# Side-chain requirements of a minibinder against Excise

The target is Excise, with the sequence: MTDPLHTPKPVSLKLKSAAALMDLSPDTLIRAEAKGELAFKSMGGYRMVLYSELVRWAESWPSTRDVAS

The starting minibinder has the sequence: PKELEEIFDDLAEIYMMKKPGEDFREVARRLEALGLTRMARKAERLARMPDVESQEYKDAHTDLMDSVKAEIERLRNA

In silico complex, binder last:
């Protein structure tokens, strides 16, 4: 549950909105979800993307300074 | 590329809204009309998959979206 007074962004986003926010194409997000890297939520028989999950996913990406191999 | 871009958007919508297999059959007809027979067969395969939560469905859907995107890019670069 999101406190409306402290939510400047939607709690959940449609795919196109989520992709635009990430500056990625929609298929990139679907591909990530299919790999288990990004989780979609099921709501009323359809899928949505949580804003917090997009942040968590981006934070999981490797840093260029941390990729030593 | 306009019709393929619409197909790409529709495929994403079908996935996110968990639409019935008939919607994939319509996508297949649109792809066949464009001469994209392999992609049309992929869409028909998706139409026959009973479990939209399965990994097989997710992988097949991703593969089709990747194929459509690759074709859009091919046409833009031609």
């Amino acid at each position: 549950m999101t406190d409306p007074l402290h939510t400047p962004k939607p709690v959940s986003l449609k795919l196109k909105s989520a992709a635009a926010l990430m500056d990625l194409s929609p298929d990139t997000l679907i591909r990530a979800e299919a790999k288990g890297e990004l989780a979609f939520k099921s709501m009323g028989g359809y899928r949505m993307v949580l804003y917090s999950e997009l942040v968590r996913w981006a934070e999981s990406w490797p840093s260029t300074r941390d990729v030593a191999s | 590329p306009k019709e393929l871009e619409e197909i790409f958007d529709d495929l994403a919508e079908i996935y996110m809204m968990k639409k019935p297999g008939e919607d994939f059959r319509e996508v297949a007809r649109r792809l066949e009309a464009l001469g994209l027979t392999r992609m049309a067969r992929k869409a028909e395969r998706l139409a026959r998959m009973p479990d939209v939560e399965s990994q097989e469905y997710k992988d097949a859907h991703t593969d089709l979206m990747d194929s459509v995107k690759a074709e859009i890019e091919r046409l833009r670069n031609a």

All structures and binding effects described here come from computational prediction, and none has been measured.

## Helix 4 and the preceding loop

The first step introduces K58L/T62E into the binder. Lys58 lies against target Glu33 and Ala34, forming a salt bridge with the former, while Thr62 rests on target Arg31. With this pair included, the binder is predicted to underperform the starting design, which remains the running best. Glu62 gains a salt bridge to Arg31, but Leu58 only grazes Ala34, so the new ion pair may not repay the loss of the old one.

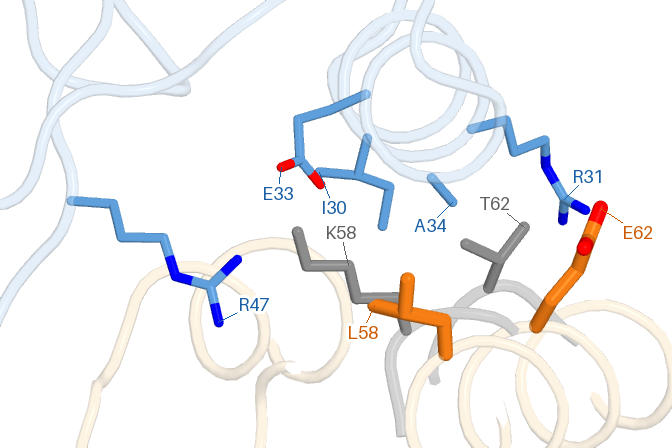
K58L/T62E near target Arg31, Glu33 and Ala34, with old side chains in gray, new ones in orange and target residues in blue. Dashes in these pictures mark polar contacts in a single prediction; some don't hold up in repeat predictions, and the text doesn't count them.

E53S/D66K replaces two binder acids: Glu53, paired with target Arg47, and Asp66, paired with target Arg31 but also close to target Asp27. There is reason to expect much weaker binding, and the mutations are dropped. The variant cannot be placed reliably on the target. Removing both salt bridges, while bringing a positive charge toward Arg31, is a plausible cause.

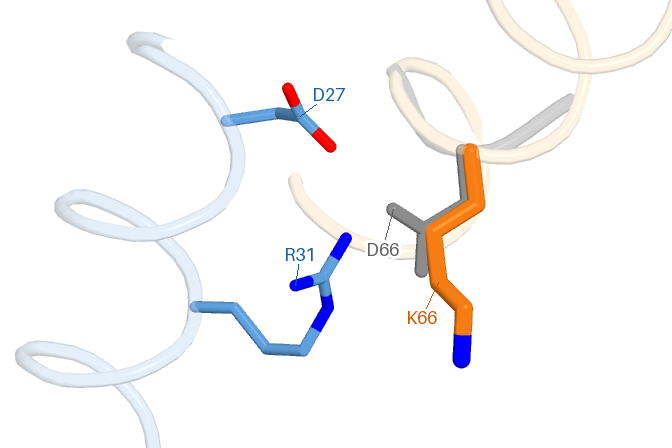
D66K beside target Asp27 and Arg31, with the variant superimposed on the earlier design's pose.

## Helix 1 and the flanking contacts

A12Y enlarges a binder alanine that makes only glancing contact with target Leu15 and Ile30. For this variant, predicted affinity declines sharply, so alanine stays. No dependable binding mode emerges, perhaps because the space between helix 1 and the target is too shallow for an aromatic ring.

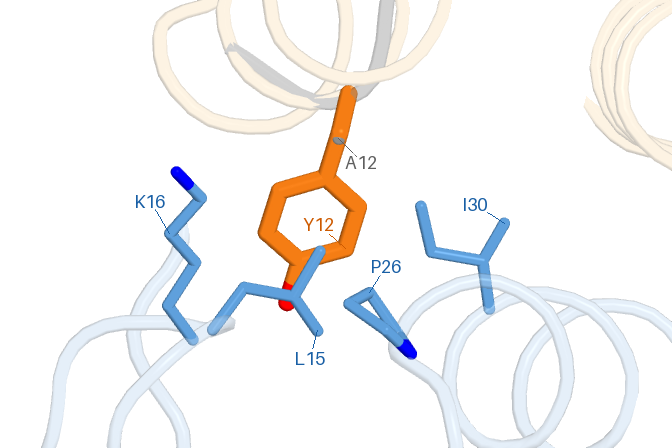
A12Y overlaid on the earlier design's pose, among target Leu15, Lys16, Pro26 and Ile30.

M16D alters binder Met16, which nestles against target Leu15, Phe40 and Arg47 and shares a backbone hydrogen bond with Arg47. Following this mutation, modelled binding is greatly reduced, and it is not kept. The bound arrangement becomes uncertain. A short, charged side chain would probably shed water at high cost here without replacing the hydrophobic contact.

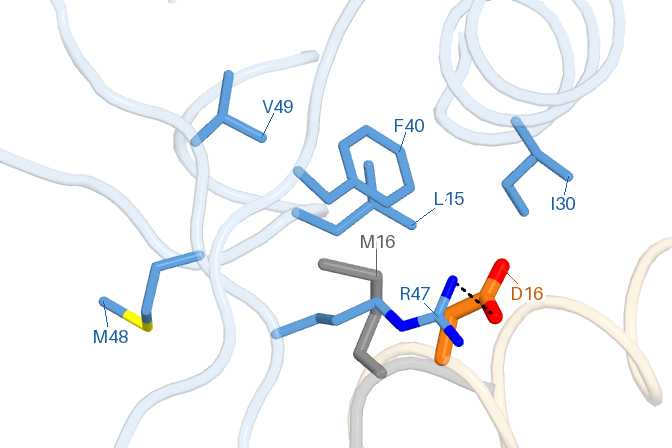
M16D with target Leu15, Phe40, Arg47 and their neighbours.

In F8M/K18M, the binder gives up Phe8, which leans on target Asp27, and Lys18, which hydrogen-bonds to target Ser42 and runs along Gly45, Tyr46 and Arg47. This variant of the running best is predicted to be a much weaker binder and is discarded. Its placement is unresolved. Methionine cannot donate lysine's side-chain hydrogen bond, although losing the Phe8 ring may also matter.

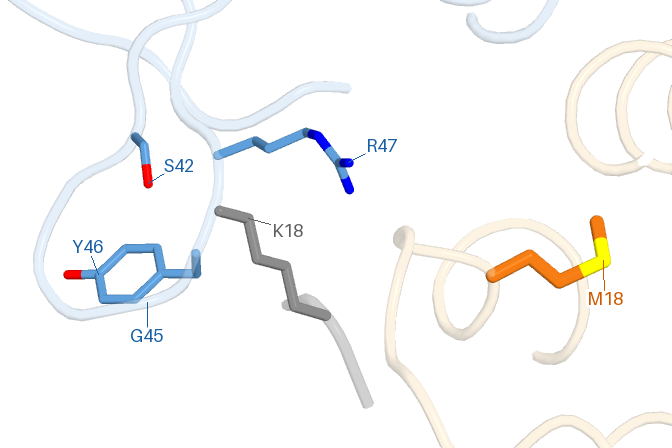
K18M beside target Ser42, Gly45, Tyr46 and Arg47, with the variant mapped onto the earlier design's pose.

D9E/M16W lengthens binder Asp9, which forms a salt bridge with target Lys16, and replaces the methionine lying on target Leu15 and Phe40. As long as both mutations are included, the binder is expected to fall far short of the running best. No convincing complex is obtained. Since Glu9 preserves the charge, the bulky tryptophan is the likelier cause, though it is not tested alone.

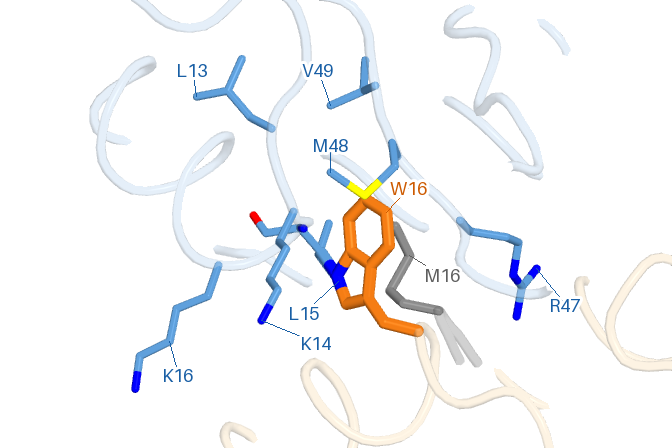
M16W with target Leu13 to Lys16 and Arg47 to Val49.

## Around the target's basic residues

E53H/T62Y puts rings in place of binder Glu53, the partner of target Arg47, and binder Thr62, which touches target Arg31. The calculations give reason to expect weaker binding, and the running best stands. The new contacts cannot be assigned with confidence. A mostly neutral histidine would be a poor substitute in the salt bridge, and tyrosine may be hard to accommodate.

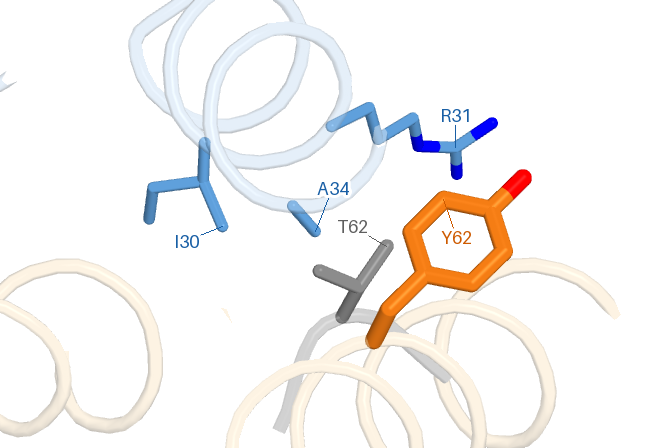
T62Y near target Ile30, Arg31 and Ala34.

E13D shortens binder Glu13, a helix 1 residue with no persistent target contact. For this variant, predicted affinity improves greatly, and it becomes the running best. Asp13 forms a salt bridge with target Lys16, suggesting that the shorter, less flexible side chain positions the same charge more effectively. Elsewhere, binder Tyr15 settles against target Glu33 and binder Lys18 gains a backbone hydrogen bond to target Gly45, while both lose packing against target Arg47. Some of the benefit may therefore come from a wider adjustment.

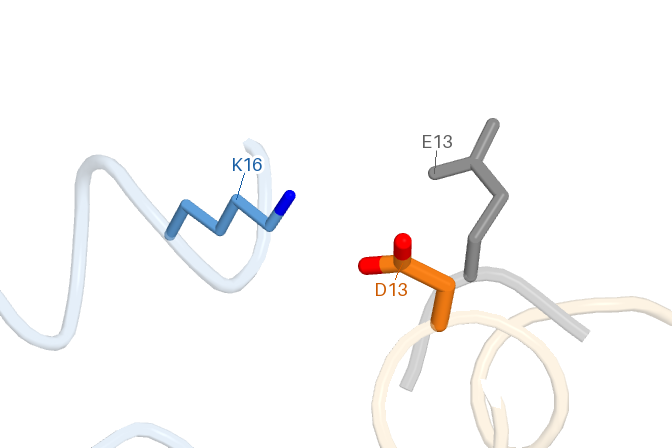
E13D and target Lys16.

M16I places a branched hydrophobic residue where binder Met16 meets target Leu15, Phe40 and Arg47. Following the mutation, computed binding is severely reduced, so methionine is retained. Ile16 keeps the backbone hydrogen bond to Arg47 and touches target Leu15 and Lys16, but no longer reaches Phe40. Hydrophobicity alone seems insufficient, and the length and flexibility of methionine probably matter.

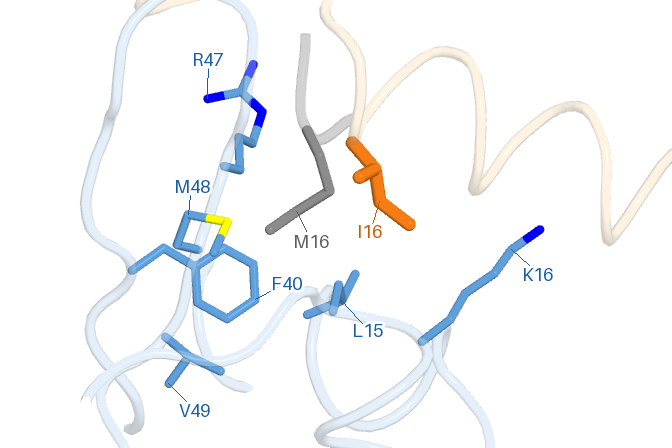
M16I among target Leu15, Lys16, Phe40 and Arg47.

## The helix 4 face and neighbouring positions

V52I/Q55I changes binder Val52, whose backbone hydrogen-bonds to target Arg47, and binder Gln55, which hydrogen-bonds to the backbone of target Ala34. As a variant of the running best, it is predicted to be a far weaker binder and is set aside. Neither isoleucine holds a lasting contact, and the bridge from binder Asp13 to target Lys16 disappears. Polar interactions appear to be lost with no hydrophobic packing in return.

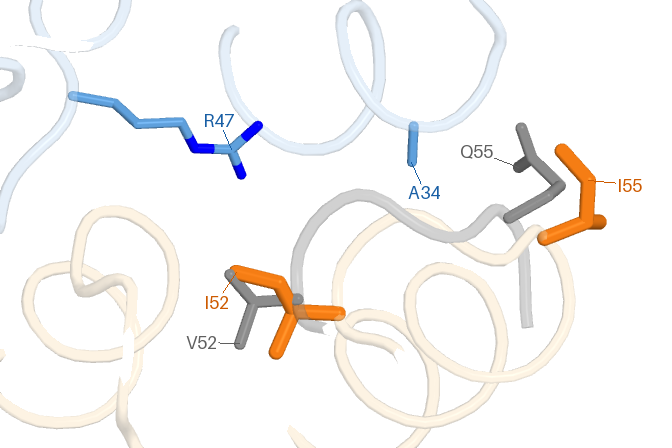
V52I/Q55I with target Ala34 and Arg47.

M17E/T62I alters binder Met17, which rests on target Tyr46, and binder Thr62, which at this stage only brushes target Ile30 and Ala34. With these mutations included, the binder is expected to outbind the running best, and both are carried forward alongside E13D. Glu17 maintains the Tyr46 contact, while Ile62 fits against target Ile30 and Arg31. Fuller nonpolar packing on the target helix is a reasonable explanation, but the two contributions cannot be separated.

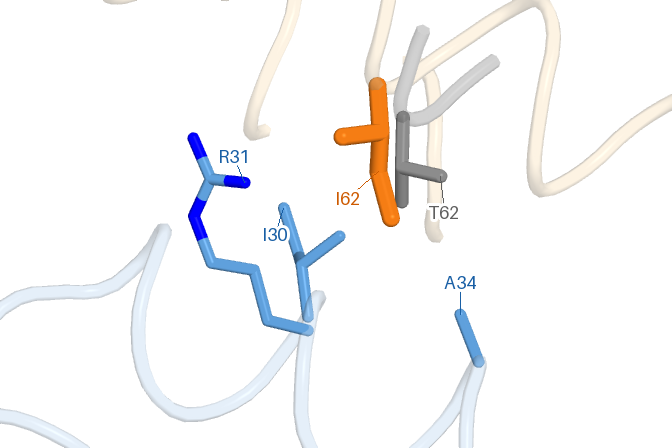
T62I beside target Ile30, Arg31 and Ala34.

E53Y removes a binder acid that pairs with target Arg47 but also sits near the negative charge of target Glu33. There is reason to expect that this makes binding weaker, so Glu53 remains. Tyr53 merely skims target Ser42 and Arg47. The salt bridge is apparently worth more than relief from the nearby repulsion.

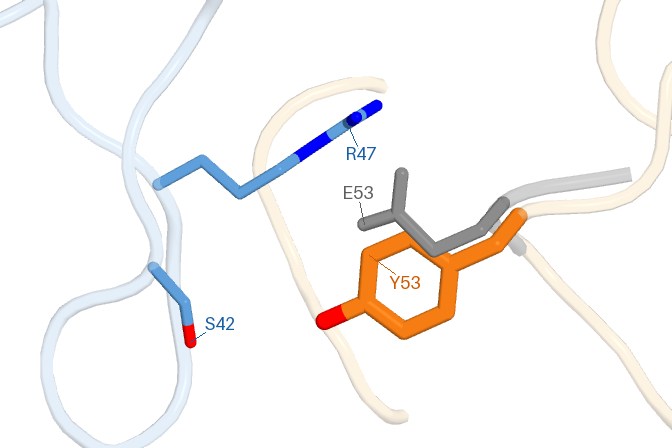
E53Y near target Ser42 and Arg47.

F8Q/D66E exchanges the binder ring lying on target Asp27 and extends the binder acid paired with target Arg31. For this variant, modelled affinity declines, and neither mutation is adopted. Glu66 preserves the salt bridge and adds packing against Arg31, whereas Gln8 has no stable contact. The missing ring may be responsible, although the longer acid could carry its own cost.

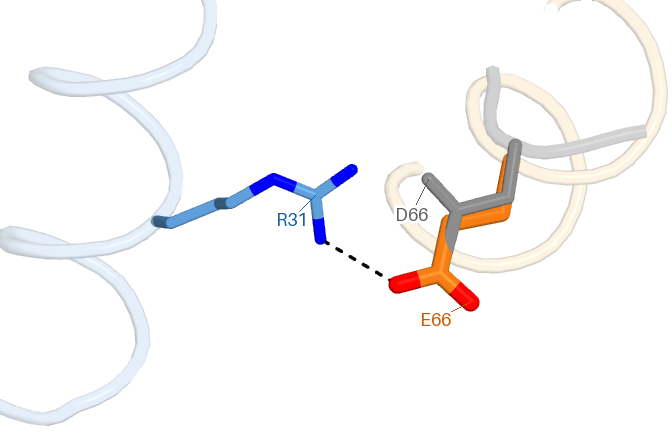
D66E and target Arg31.

E17D/M65E shortens binder Glu17, next to target Tyr46, and places a charge at binder Met65, which contacts target Ile30. Following these mutations, predicted binding is reduced, leaving the running best unchanged. Asp17 still touches Tyr46, but Glu65 loses Ile30 and lies near target Asp27. Trading a hydrophobic contact for charge repulsion probably contributes.

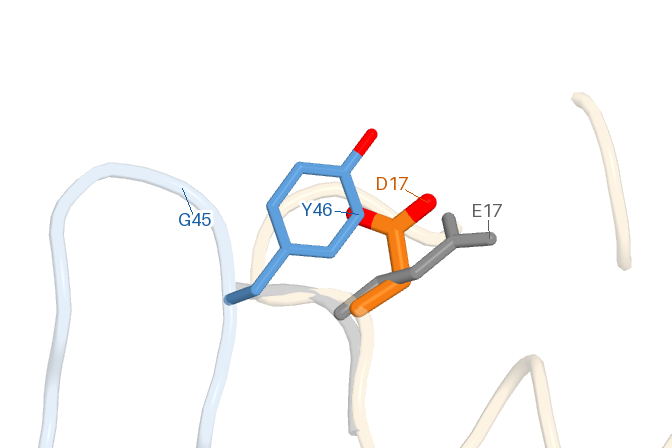
E17D beside target Gly45 and Tyr46.

E53N/D66L neutralizes the binder acids that pair with target Arg47 and Arg31, respectively. This variant of the running best is computed to be a much weaker binder and is not pursued. Asn53 makes no sustained contact, and Leu66 lies against target Asp27 and Arg31 without an ion pair. As with E53S/D66K, the result suggests that losing both salt bridges is costly.

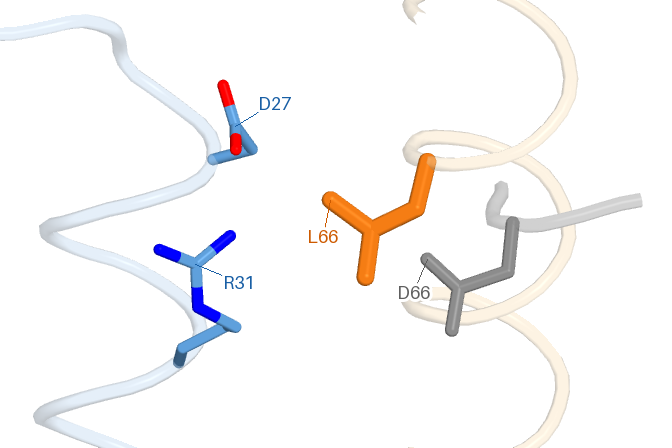
D66L with target Asp27 and Arg31.

## Helix 1 and the loop along the target strand

F8Y adds a hydroxyl to binder Phe8, which sits against target Asp27. As long as it is included, the binder is predicted to underperform the running best, so phenylalanine stays. Tyr8 keeps the packing and hydrogen-bonds to target Asp27 and Arg31, yet binder Lys58 and Ile62 lose their packing against target Glu33 and Ile30, respectively. The added bonds may come at the expense of how helix 4 sits.

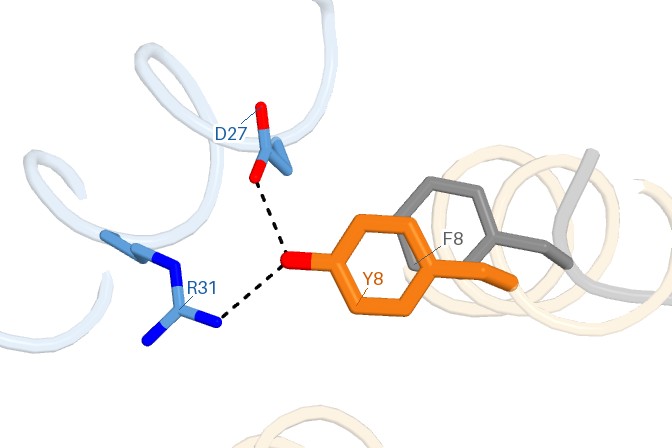
F8Y near target Asp27 and Arg31.

M16L/D66M replaces binder Met16, now touching target Leu15, Phe40, Arg47 and Met48, and binder Asp66, the partner of target Arg31. There is reason to expect far weaker binding, and the pair is rejected. No trustworthy bound geometry is found. A poor fit of the branched leucine, loss of the salt bridge, or both could account for this.

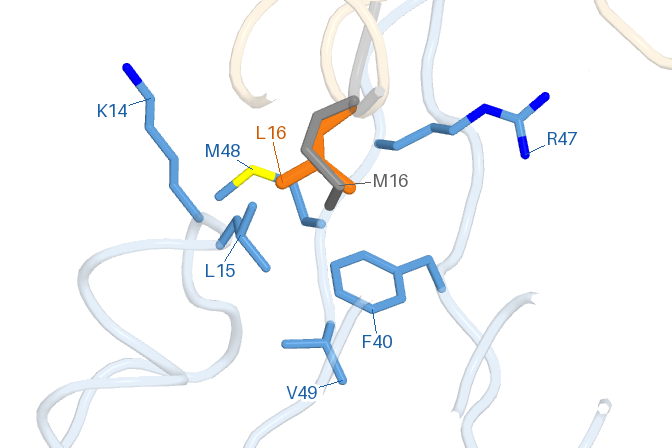
M16L among target Leu15, Phe40, Arg47 and Met48.

K18P/K19G changes adjacent binder lysines. Lys18 lies along target Ser42 and Gly45 to Arg47, hydrogen-bonding to Ser42 and, backbone to backbone, to Gly45, while Lys19 has no regular target contact. For this variant, predicted affinity declines steeply, and both lysines are kept. Pro18 scarcely reaches Gly45 and Arg47, and Gly19 stays unengaged. Proline lacks both the backbone NH and the long amine-bearing side chain, which probably explains the lost bonds.

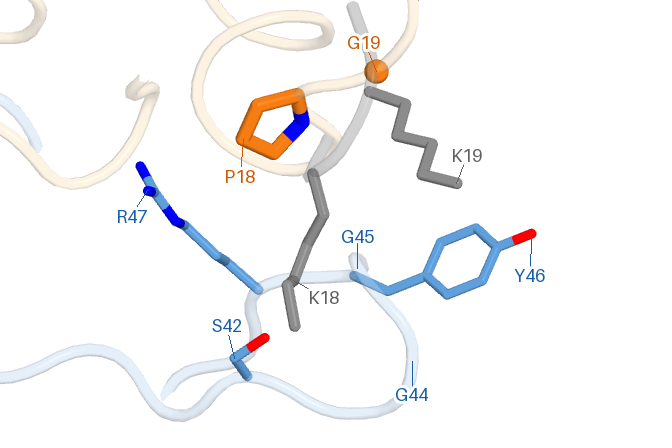
K18P/K19G with target Ser42 and Gly44 to Arg47.

K18P alone replaces the same strand-contacting lysine while leaving binder Lys19 intact. Following this mutation, modelled binding is again greatly reduced, and it is not retained. Pro18 makes the same marginal contacts and, as before, binder Met16 and Lys58 lose packing against target Met48 and Glu33, respectively. The proline thus suffices for a large predicted loss without K19G.

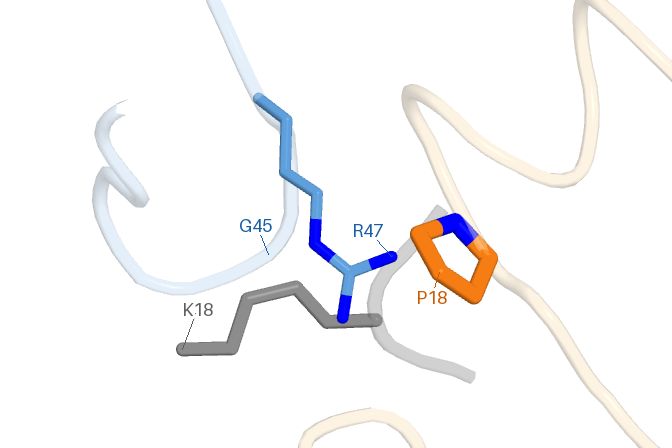
K18P near target Gly45 and Arg47, with the old binder superimposed on the new pose.

## The interface as a whole

The best design overall carries E13D/M17E/T62I and is predicted to bind far better than the start, with a confidently modelled interface. Its sequence is: PKELEEIFDDLADIYMEKKPGEDFREVARRLEALGLTRMARKAERLARMPDVESQEYKDAHIDLMDSVKAEIERLRNA

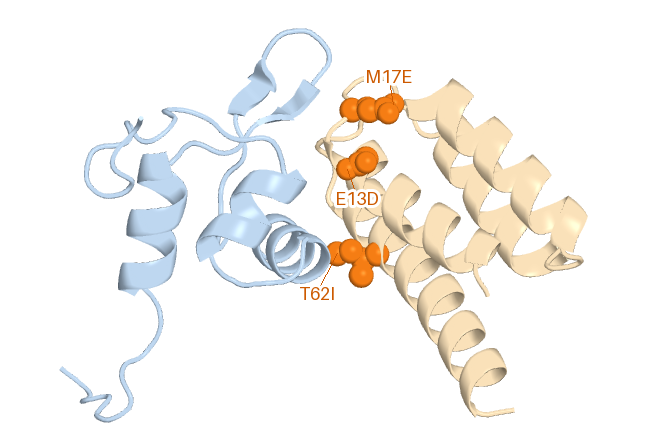
The final complex, with the target in pale blue, the binder in pale orange and side chains that differ from the start as orange spheres.

Along the target's strands, the predictions favor a binder that keeps Tyr15, Met16 and Lys18. Tyr15, never varied here, contacts target Ile30 and Phe40 and hydrogen-bonds to target Glu33. Binder position 16 appears to need a long, unbranched hydrophobic side chain, and position 18 one that can donate a hydrogen bond while its backbone pairs with the target. Earlier in helix 1, the preferences are phenylalanine at 8, a small residue at 12 and aspartate at 13. E13D gives the clearest gain, although its bridge to target Lys16 is not among the final model's steady contacts, so that explanation remains tentative.

Elsewhere on the binder, the predictions favor hydrophobic Ile62 and Met65 against target Ile30, with Ile62 supported only in combination with Glu17. Polar partners surround them: binder Glu53, Lys58, Asp66 and Lys69 complement target Arg47, Glu33, Arg31 and Asp27, respectively, and binder Gln55 bonds to the backbone of target Ala34. The models disfavor bulk at binder position 12, charged, branched or aromatic replacements at 16, proline at 18, and exchanging these polar partnerships for hydrophobic side chains.